# Substitutions in a nanobody against a winged helix DNA-binding domain-containing protein

The target is a winged helix DNA-binding domain-containing protein from Pseudomonadota.

Target sequence: MNLHFDEMISAPCRLGILATLVPGIPVSFTEMKTATSLSDGNLHVQTRKLADVGYIRIDKVKRGRRSVTEFQITELGLDRLKLYVMKLKQVLDGATGETRPAGGSRPRDDSAVWA

Starting nanobody, numbered sequentially: QVQLVESGGGLVQAGGSLRLSCAVSGRISSTDLVGWFRQAPGKEREFVAGILWSSGKTYVADSAKGRFTISRDNAKNSVYLQMDSLKPEDTALYYCAADVPEDSSSGPYGSIKPYWGQGTQVTVSS

In silico complex, binder last:
């Protein structure tokens, strides 16, 4: 059976945007540029794509006399990112539905320690 | 191929209700997330609500919480959006969409690809 990866998440630019938003705190356009090193135009395009599928929310908020664009991950976006990560772990473990404990002389823990 | 057919749109007064339907056909057992998006004139398309086909877990955008409910009927292969307490701001073309896993023909890894319906118009008069 093939594993299926979400193409919206797989793109390096969009993965970086989502990773920055994982804490669940709103991130401004300027802060996101710093975190991802994306150009203004590219960041605008990529965040719009994520918003179009419901993975992030884009808000304009007043900060003093200025209007600031902020991004926040949605519950859907976070759940889809978690699913993406779980699928990637399946590849790393070499078996569907299993996790690999740390090798060698590491503690003999299940995957819950590593999550 | 997955096919999505929307119905149930129309004209309604503010405060009224409509129920949108999305009939899903084709690779139904492969369908993962089915949801509703909307696009008002001059605005960007936005997510409204979604439901995971397998588990029934739902997601509802903040603008629709408390007013819109998404549900599914596996026997009819359909997803419904019940829209209550409608406002003029809800006026939009509503699209059904589905995320469908696609196998690779030459390898062990595939992708998830969105499929879109044609849309159904909802107009809320004040």
């Amino acid at each position: 059976m093939n594993l299926h990866f979400d193409e919206m998440i797989s793109a390096p630019c969009r993965l970086g945007i989502l990773a920055t938003l994982v804490p669940g705190i709103p991130v401004s356009f300027t802060e996101m540029k710093t975190a991802t090193s994306l150009s203004d135009g590219n960041l605008h395009v990529q965040t719009r794509k994520l918003a179009d599928v419901g993975y992030i929310r884009i808000d304009k908020v007043k900060r003093g006399r200025r209007s600031v664009t902020e991004f926040q991950i949605t519950e859907l976006g976070l759940d889809r990112l978690k699913l993406y990560v779980m699928k990637l772990k399946q590849v790393l473990d070499g078996a569907t539905g299993e996790t690999r404990p740390a090798g060698g002389s590491r503690p003999r823990d299940d995957s819950a320690v590593w999550a | 191929q997955v096919q999505l057919v929307e119905s149930g749109g129309g004209l309604v007064q503010a405060g009224g209700s409509l129920r949108l339907s999305c009939a899903v056909s084709g690779r139904i057992s492969s369908t993962d997330l089915v949801g509703w998006f909307r696009q008002a004139p001059g605005k960007e398309r936005e997510f409204v609500a979604g439901i995971l086909w397998s588990s029934g877990k739902t997601y509802v955008a903040d603008s629709a919480k408390g007013r819109f409910t998404i549900s599914r009927d596996n026997a009819k292969n359909s997803v419904y959006l019940q829209m209550d307490s409608l406002k003029p701001e809800d006026t939009a073309l509503y699209y059904c969409a589905a995320d469908v896993p696609e196998d690779s023909s030459s390898g062990p890894y595939g992708s998830i690809k969105p499929y879109w319906g044609q849309g159904t118009q909802v107009t809320v008069s004040s």

All structures and outcomes here are computed predictions, and none comes from an experiment.

## D32Y/G110Y

In the binder, D32 of CDR1 forms a salt bridge with target R80, and G110 of CDR3 makes backbone hydrogen bonds with target L3 and F5. The calculation disfavors placing tyrosine at both positions. The pose shifts, neither ring makes much contact, and binder I112 loses its backbone bond to target F5. A bulky side chain may not fit where the two backbones meet.

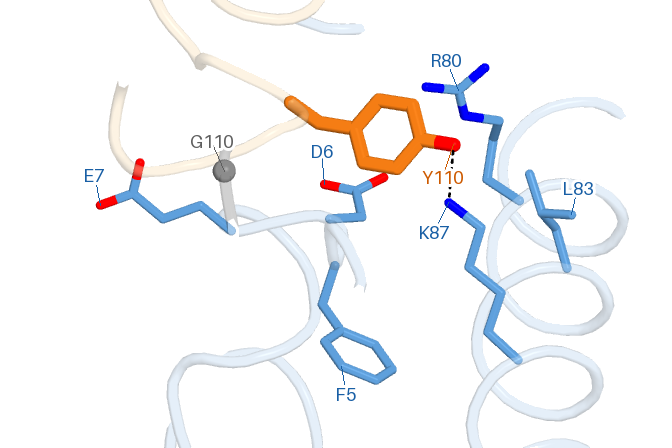
G110Y near target F5, D6 and E7, with the old side chain in gray, the new one in orange and target residues in blue. The close-ups each come from a single predicted structure, whose polar contacts are dashed; the text follows the consensus of the predictions, so the two can differ.

## D32N/Y59I

This candidate neutralizes D32 and replaces CDR2 residue Y59, which lies against target E75, L76 and D79 and hydrogen-bonds to D79. It is strongly disfavored, and no reliable pose emerges. Isoleucine has neither tyrosine's reach nor its hydroxyl, though the lost charge could also matter.

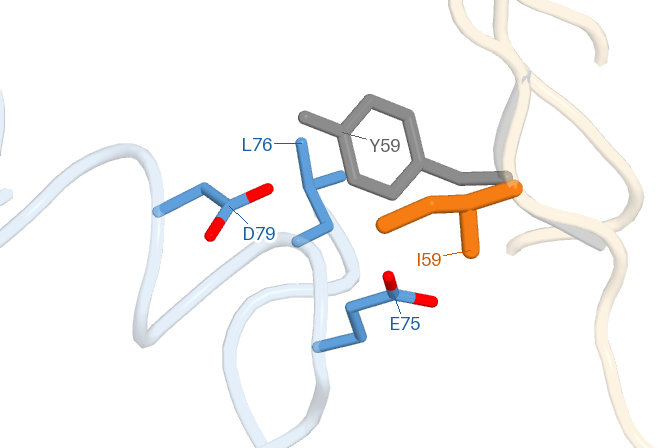
Y59I overlaid on the earlier pose, beside target E75, L76 and D79.

## P108Q/Y109S/I112K

All three positions lie in CDR3. P108 bonds to the backbone of target L3, Y109 contacts target L3, F5 and V91, and I112 rests along target H4, F5 and D6. The substitutions are expected to reduce affinity. The binder moves and the new residues make little or no contact, suggesting that polar side chains suit this partly greasy stretch poorly.

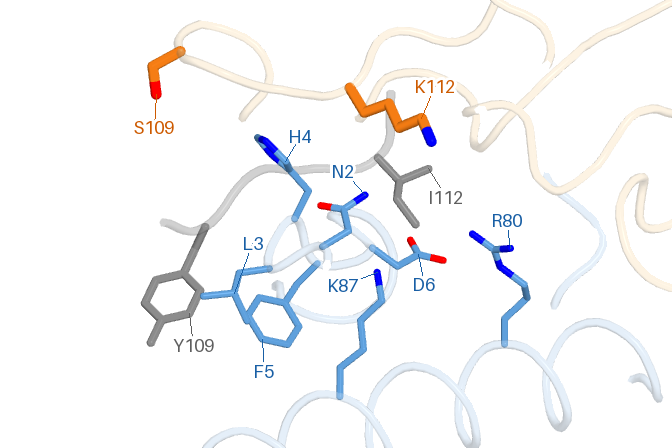
I112K and Y109S near target L3, H4, F5 and D6.

## D32N/P101R

D32N returns, now with a substitution at CDR3 residue P101, which touches target H4. The calculation sees essentially no difference, so the starting design remains the current lead. R101 still contacts H4, while N32 only grazes target R80. That salt bridge seems dispensable here, which casts suspicion on Y59I in the earlier pair.

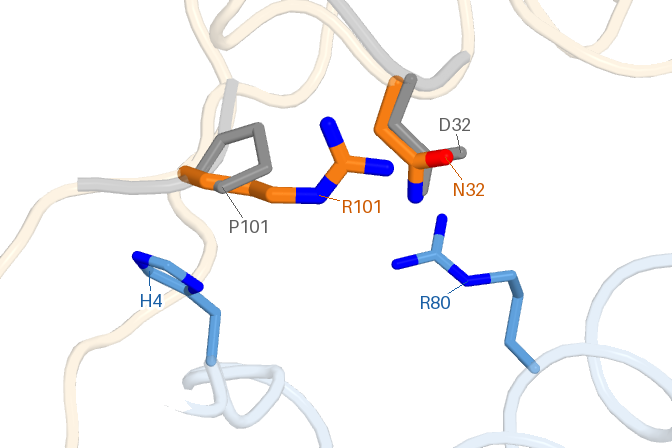
P101R and D32N with target H4 and R80.

## P101Q/E102Y

Binder P101 leans on target H4, which neighboring E102 only brushes. This pair is disfavored by the calculation. Neither new residue engages H4 well, and the shifted pose loses the hydrogen bond from binder D103 to H4 and the D32 salt bridge. Removing proline may loosen the loop, but P101R was tolerated, so the cause is unclear.

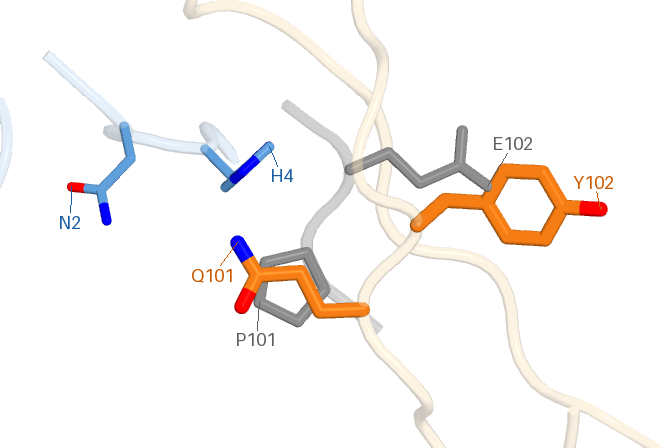
P101Q and E102Y near target N2 and H4.

## I28T/P114L

Neither I28 in CDR1 nor P114 in CDR3 has a lasting contact with the target. The candidate is expected to enhance affinity and becomes the current lead.

L114 now packs against target V53, while T28 remains out of contact. Binder S30 gains a hydrogen bond to target H4, L33 reaches target R80, and I112 bonds to the backbone of target E7, although the D32 salt bridge disappears. The added hydrophobic contact is a plausible cause, but the two substitutions are not tested separately.

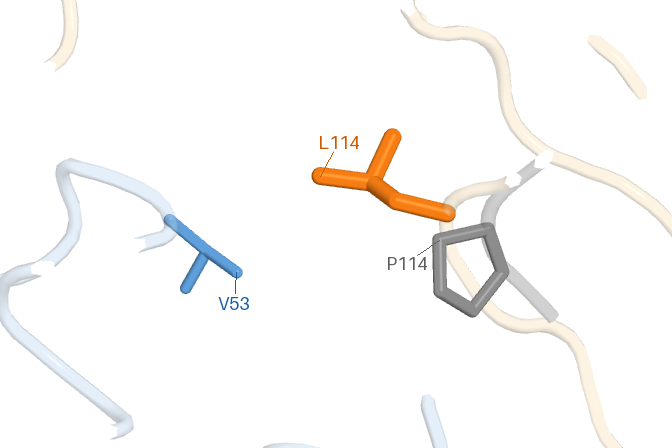
P114L beside target V53, with the old binder overlaid on the new pose.

## L33I/P108G

CDR1 residue L33 contacts target L76 and R80, and P108 makes its backbone bond with target L3. The calculation strongly disfavors this combination. The pose changes, I33 keeps only a faint contact, and G108 disengages. Trading rigid proline for flexible glycine may unsettle CDR3, and isoleucine's different branching could contribute.

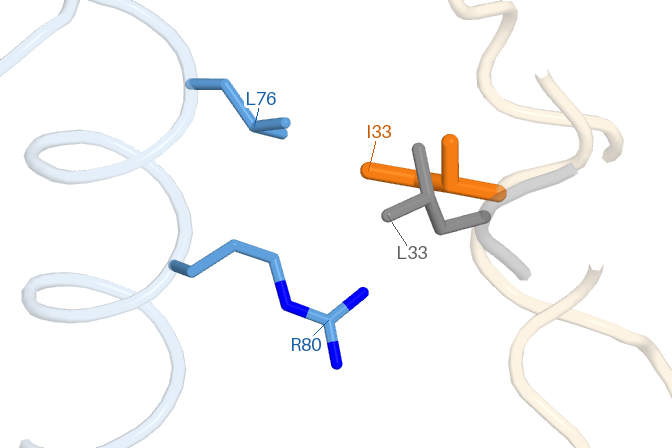
L33I with target L76 and R80.

## S54G/G110N/I112T

S54 in CDR2 makes no persistent contact, whereas G110 and I112 pair with the backbone of target L3, F5 and E7. A large reduction in affinity is expected. N110 preserves its backbone bonds, but T112 loses contact with target D6 and E7, and binder S30 and L33 lose contacts too. Threonine may cover this segment less well, though the blame cannot be assigned to one substitution.

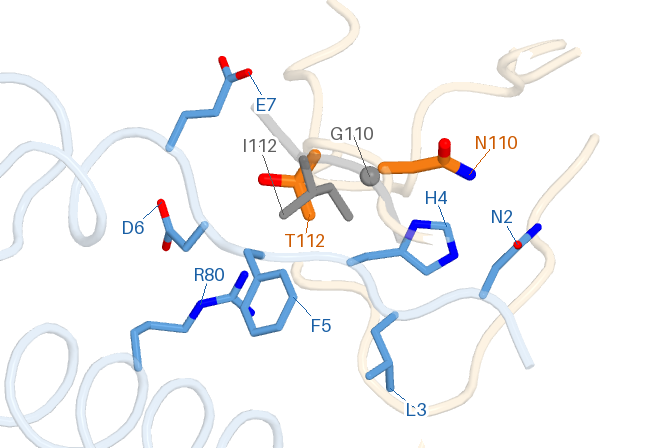
I112T and G110N along target L3 through E7.

## K57E/G110V

CDR2 residue K57 forms salt bridges with target E75 and D79, while G110 lies against the target backbone at L3 and F5. The candidate is heavily disfavored and cannot be placed with confidence. Glutamate would face two like charges, and valine could crowd the backbone pairing.

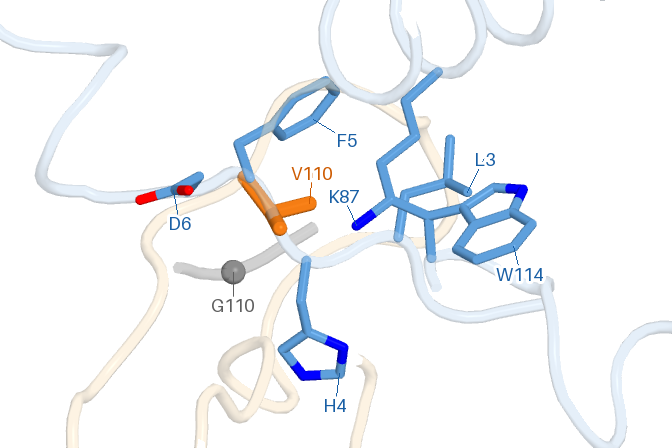
G110V overlaid on the earlier pose, near target L3, H4 and F5.

## S54V/Y109H

Binder S54 has no regular partner, and Y109 sits against target L3 and V91. These substitutions are expected to reduce affinity. V54 gains nothing, H109 touches target L3 and F5 but no longer V91, and binder P108 loses its backbone bond. As with serine earlier, a smaller, more polar residue may fill this site less well.

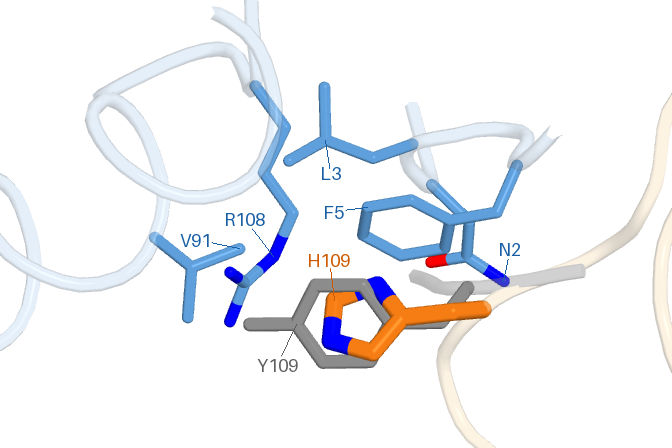
Y109H among target L3, F5 and V91.

## G107I/G110D/I112L

In CDR3, G107 skims target N2, while G110 and I112 hold the stretch from target L3 to E7. The calculation strongly disfavors the trio and finds no dependable pose. Replacing two glycines may restrict the loop's shape, and D110 would bring negative charge toward target D6 and E7.

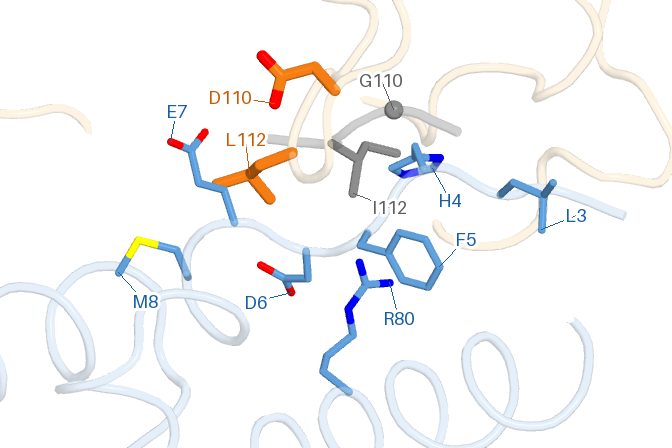
I112L and G110D near target L3 through M8.

## S29R/S30Y/L33D

Within CDR1, S29 has no stable contact, S30 hydrogen-bonds to target H4, and L33 touches target L76 and R80. Predicted affinity falls sharply. With the binding pose uncertain, one can only infer that a charge beside L76, or added bulk beside H4, is costly.

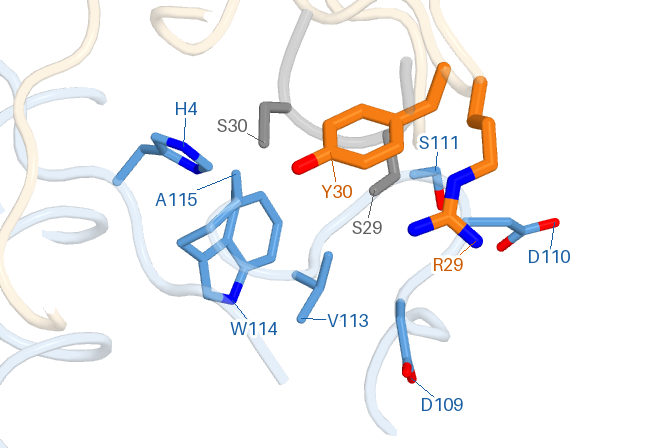
S30Y and S29R overlaid on the earlier pose, near target H4 and W114.

## L52I/S55D/D99R

CDR2 residues L52 and S55 lack steady contacts, while D99 in CDR3 forms a salt bridge with target R80. This candidate is favored by the calculation and takes over as the current lead.

In a shifted pose, R99 forms a salt bridge with target D6, packs on V53 and hydrogen-bonds to Y55, despite the like charge of R80 nearby. I52 makes only glancing contact and D55 none. Binder D32 regains target R80, and framework residues R45 and W116 engage target D52, though K57 lets go of target E75. Arginine's long reach probably helps, but its effect is not isolated.

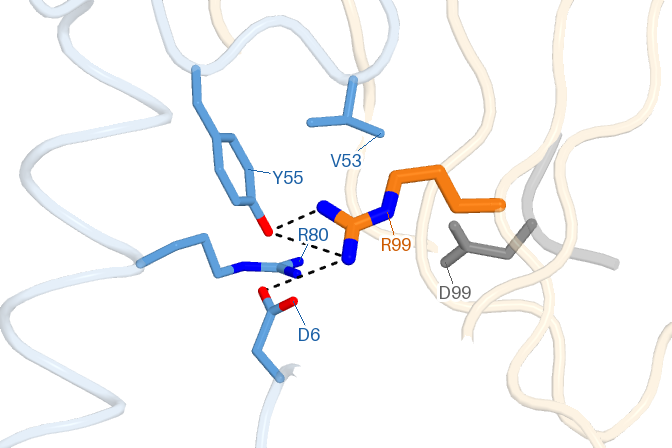
D99R with target D6, V53, Y55 and R80, with the old binder overlaid on the new pose.

## D32W/Y59V/P108Q

Binder D32 pairs with target R80, Y59 covers target E75, L76 and D79, and P108 now only grazes target L3, H4 and F5. Affinity is expected to drop substantially, and the pose is unresolved. This echoes the Y59I candidate, suggesting that short aliphatic residues cannot stand in for the tyrosine, although the other substitutions may add to the loss.

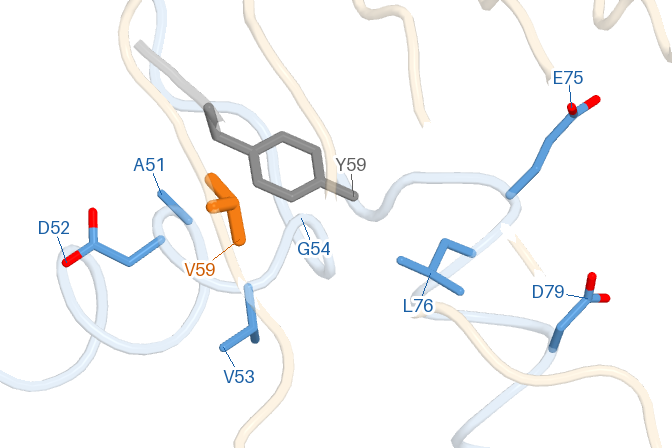
Y59V near target E75, L76 and D79.

## L33I/L114Q

Binder L33 rests on target L76, and L114 on target D52 and V53. The calculation favors this pair, making it the current lead. I33 keeps the L76 contact, Q114 hydrogen-bonds to the backbone of target D52, and framework F37 reaches target G54.

Position 114 therefore need not be hydrophobic, and reaching the helix may be what counts. L33I is acceptable here, so its earlier setback may reflect P108G or the different pose.

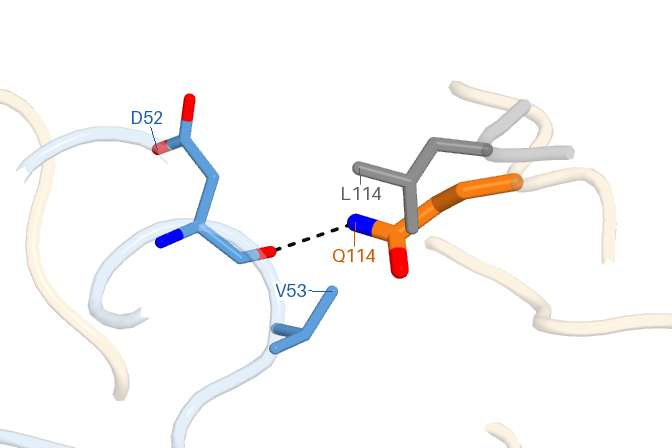
L114Q beside target D52 and V53.

## I52L/P108R

Binder I52 lightly touches target L76 and R80, and P108 packs on target L3. Predicted affinity is about unchanged, and the current lead stays. Both new residues make only marginal contact, while K57 recovers target E75 and P101 meets target H4. Gains and losses may cancel.

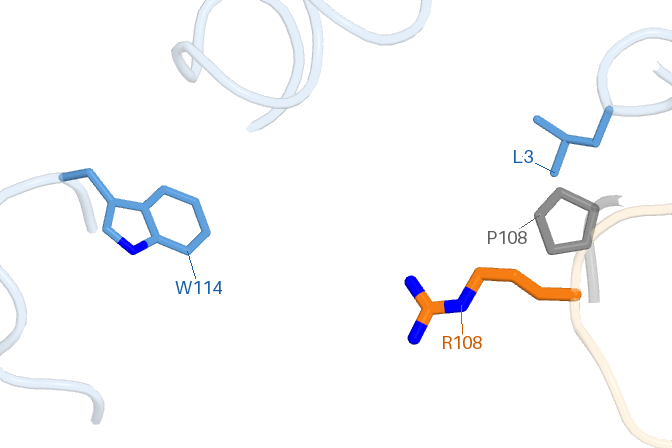
P108R near target L3 and W114.

## What the predictions favor against this target

The best design carries I28T/L33I/L52I/S55D/D99R/P114Q. It is strongly favored over the starting nanobody, and its interface is predicted with confidence.

Final sequence: QVQLVESGGGLVQAGGSLRLSCAVSGRTSSTDIVGWFRQAPGKEREFVAGIIWSDGKTYVADSAKGRFTISRDNAKNSVYLQMDSLKPEDTALYYCAARVPEDSSSGPYGSIKQYWGQGTQVTVSS

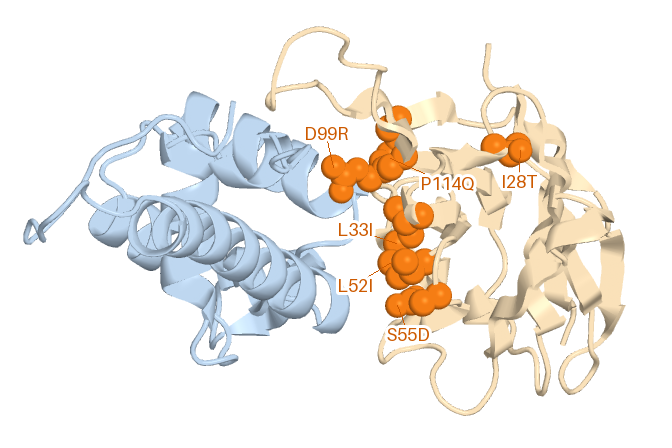
The final complex, with the target in pale blue, the binder in pale orange and the substituted side chains as orange spheres.

At the target helix bearing L76 and D79, the predictions favor tyrosine at binder position 59, a positive charge at 57 and an aliphatic residue at 33. Binder D32 pairs with nearby target R80, though that bridge appears optional.

Around target D52 to G54, the favored design uses aromatic F37, F47 and W116, plus a side chain at 114 long enough to reach the helix. Binder R99 links this region to target D6. Framework E44, R45 and D62 supply opposite charges for target R48, D52 and R57, respectively, although no framework substitution is tested.

Along the target's N-terminal segment, the predictions favor keeping binder Y109, G110 and I112, which offer packing and close backbone contact. Every candidate that alters one of them is disfavored, as are those that shorten Y59 or put an acid at 33 or 57. These are the changes to avoid, with the caution that each is seen only alongside other substitutions.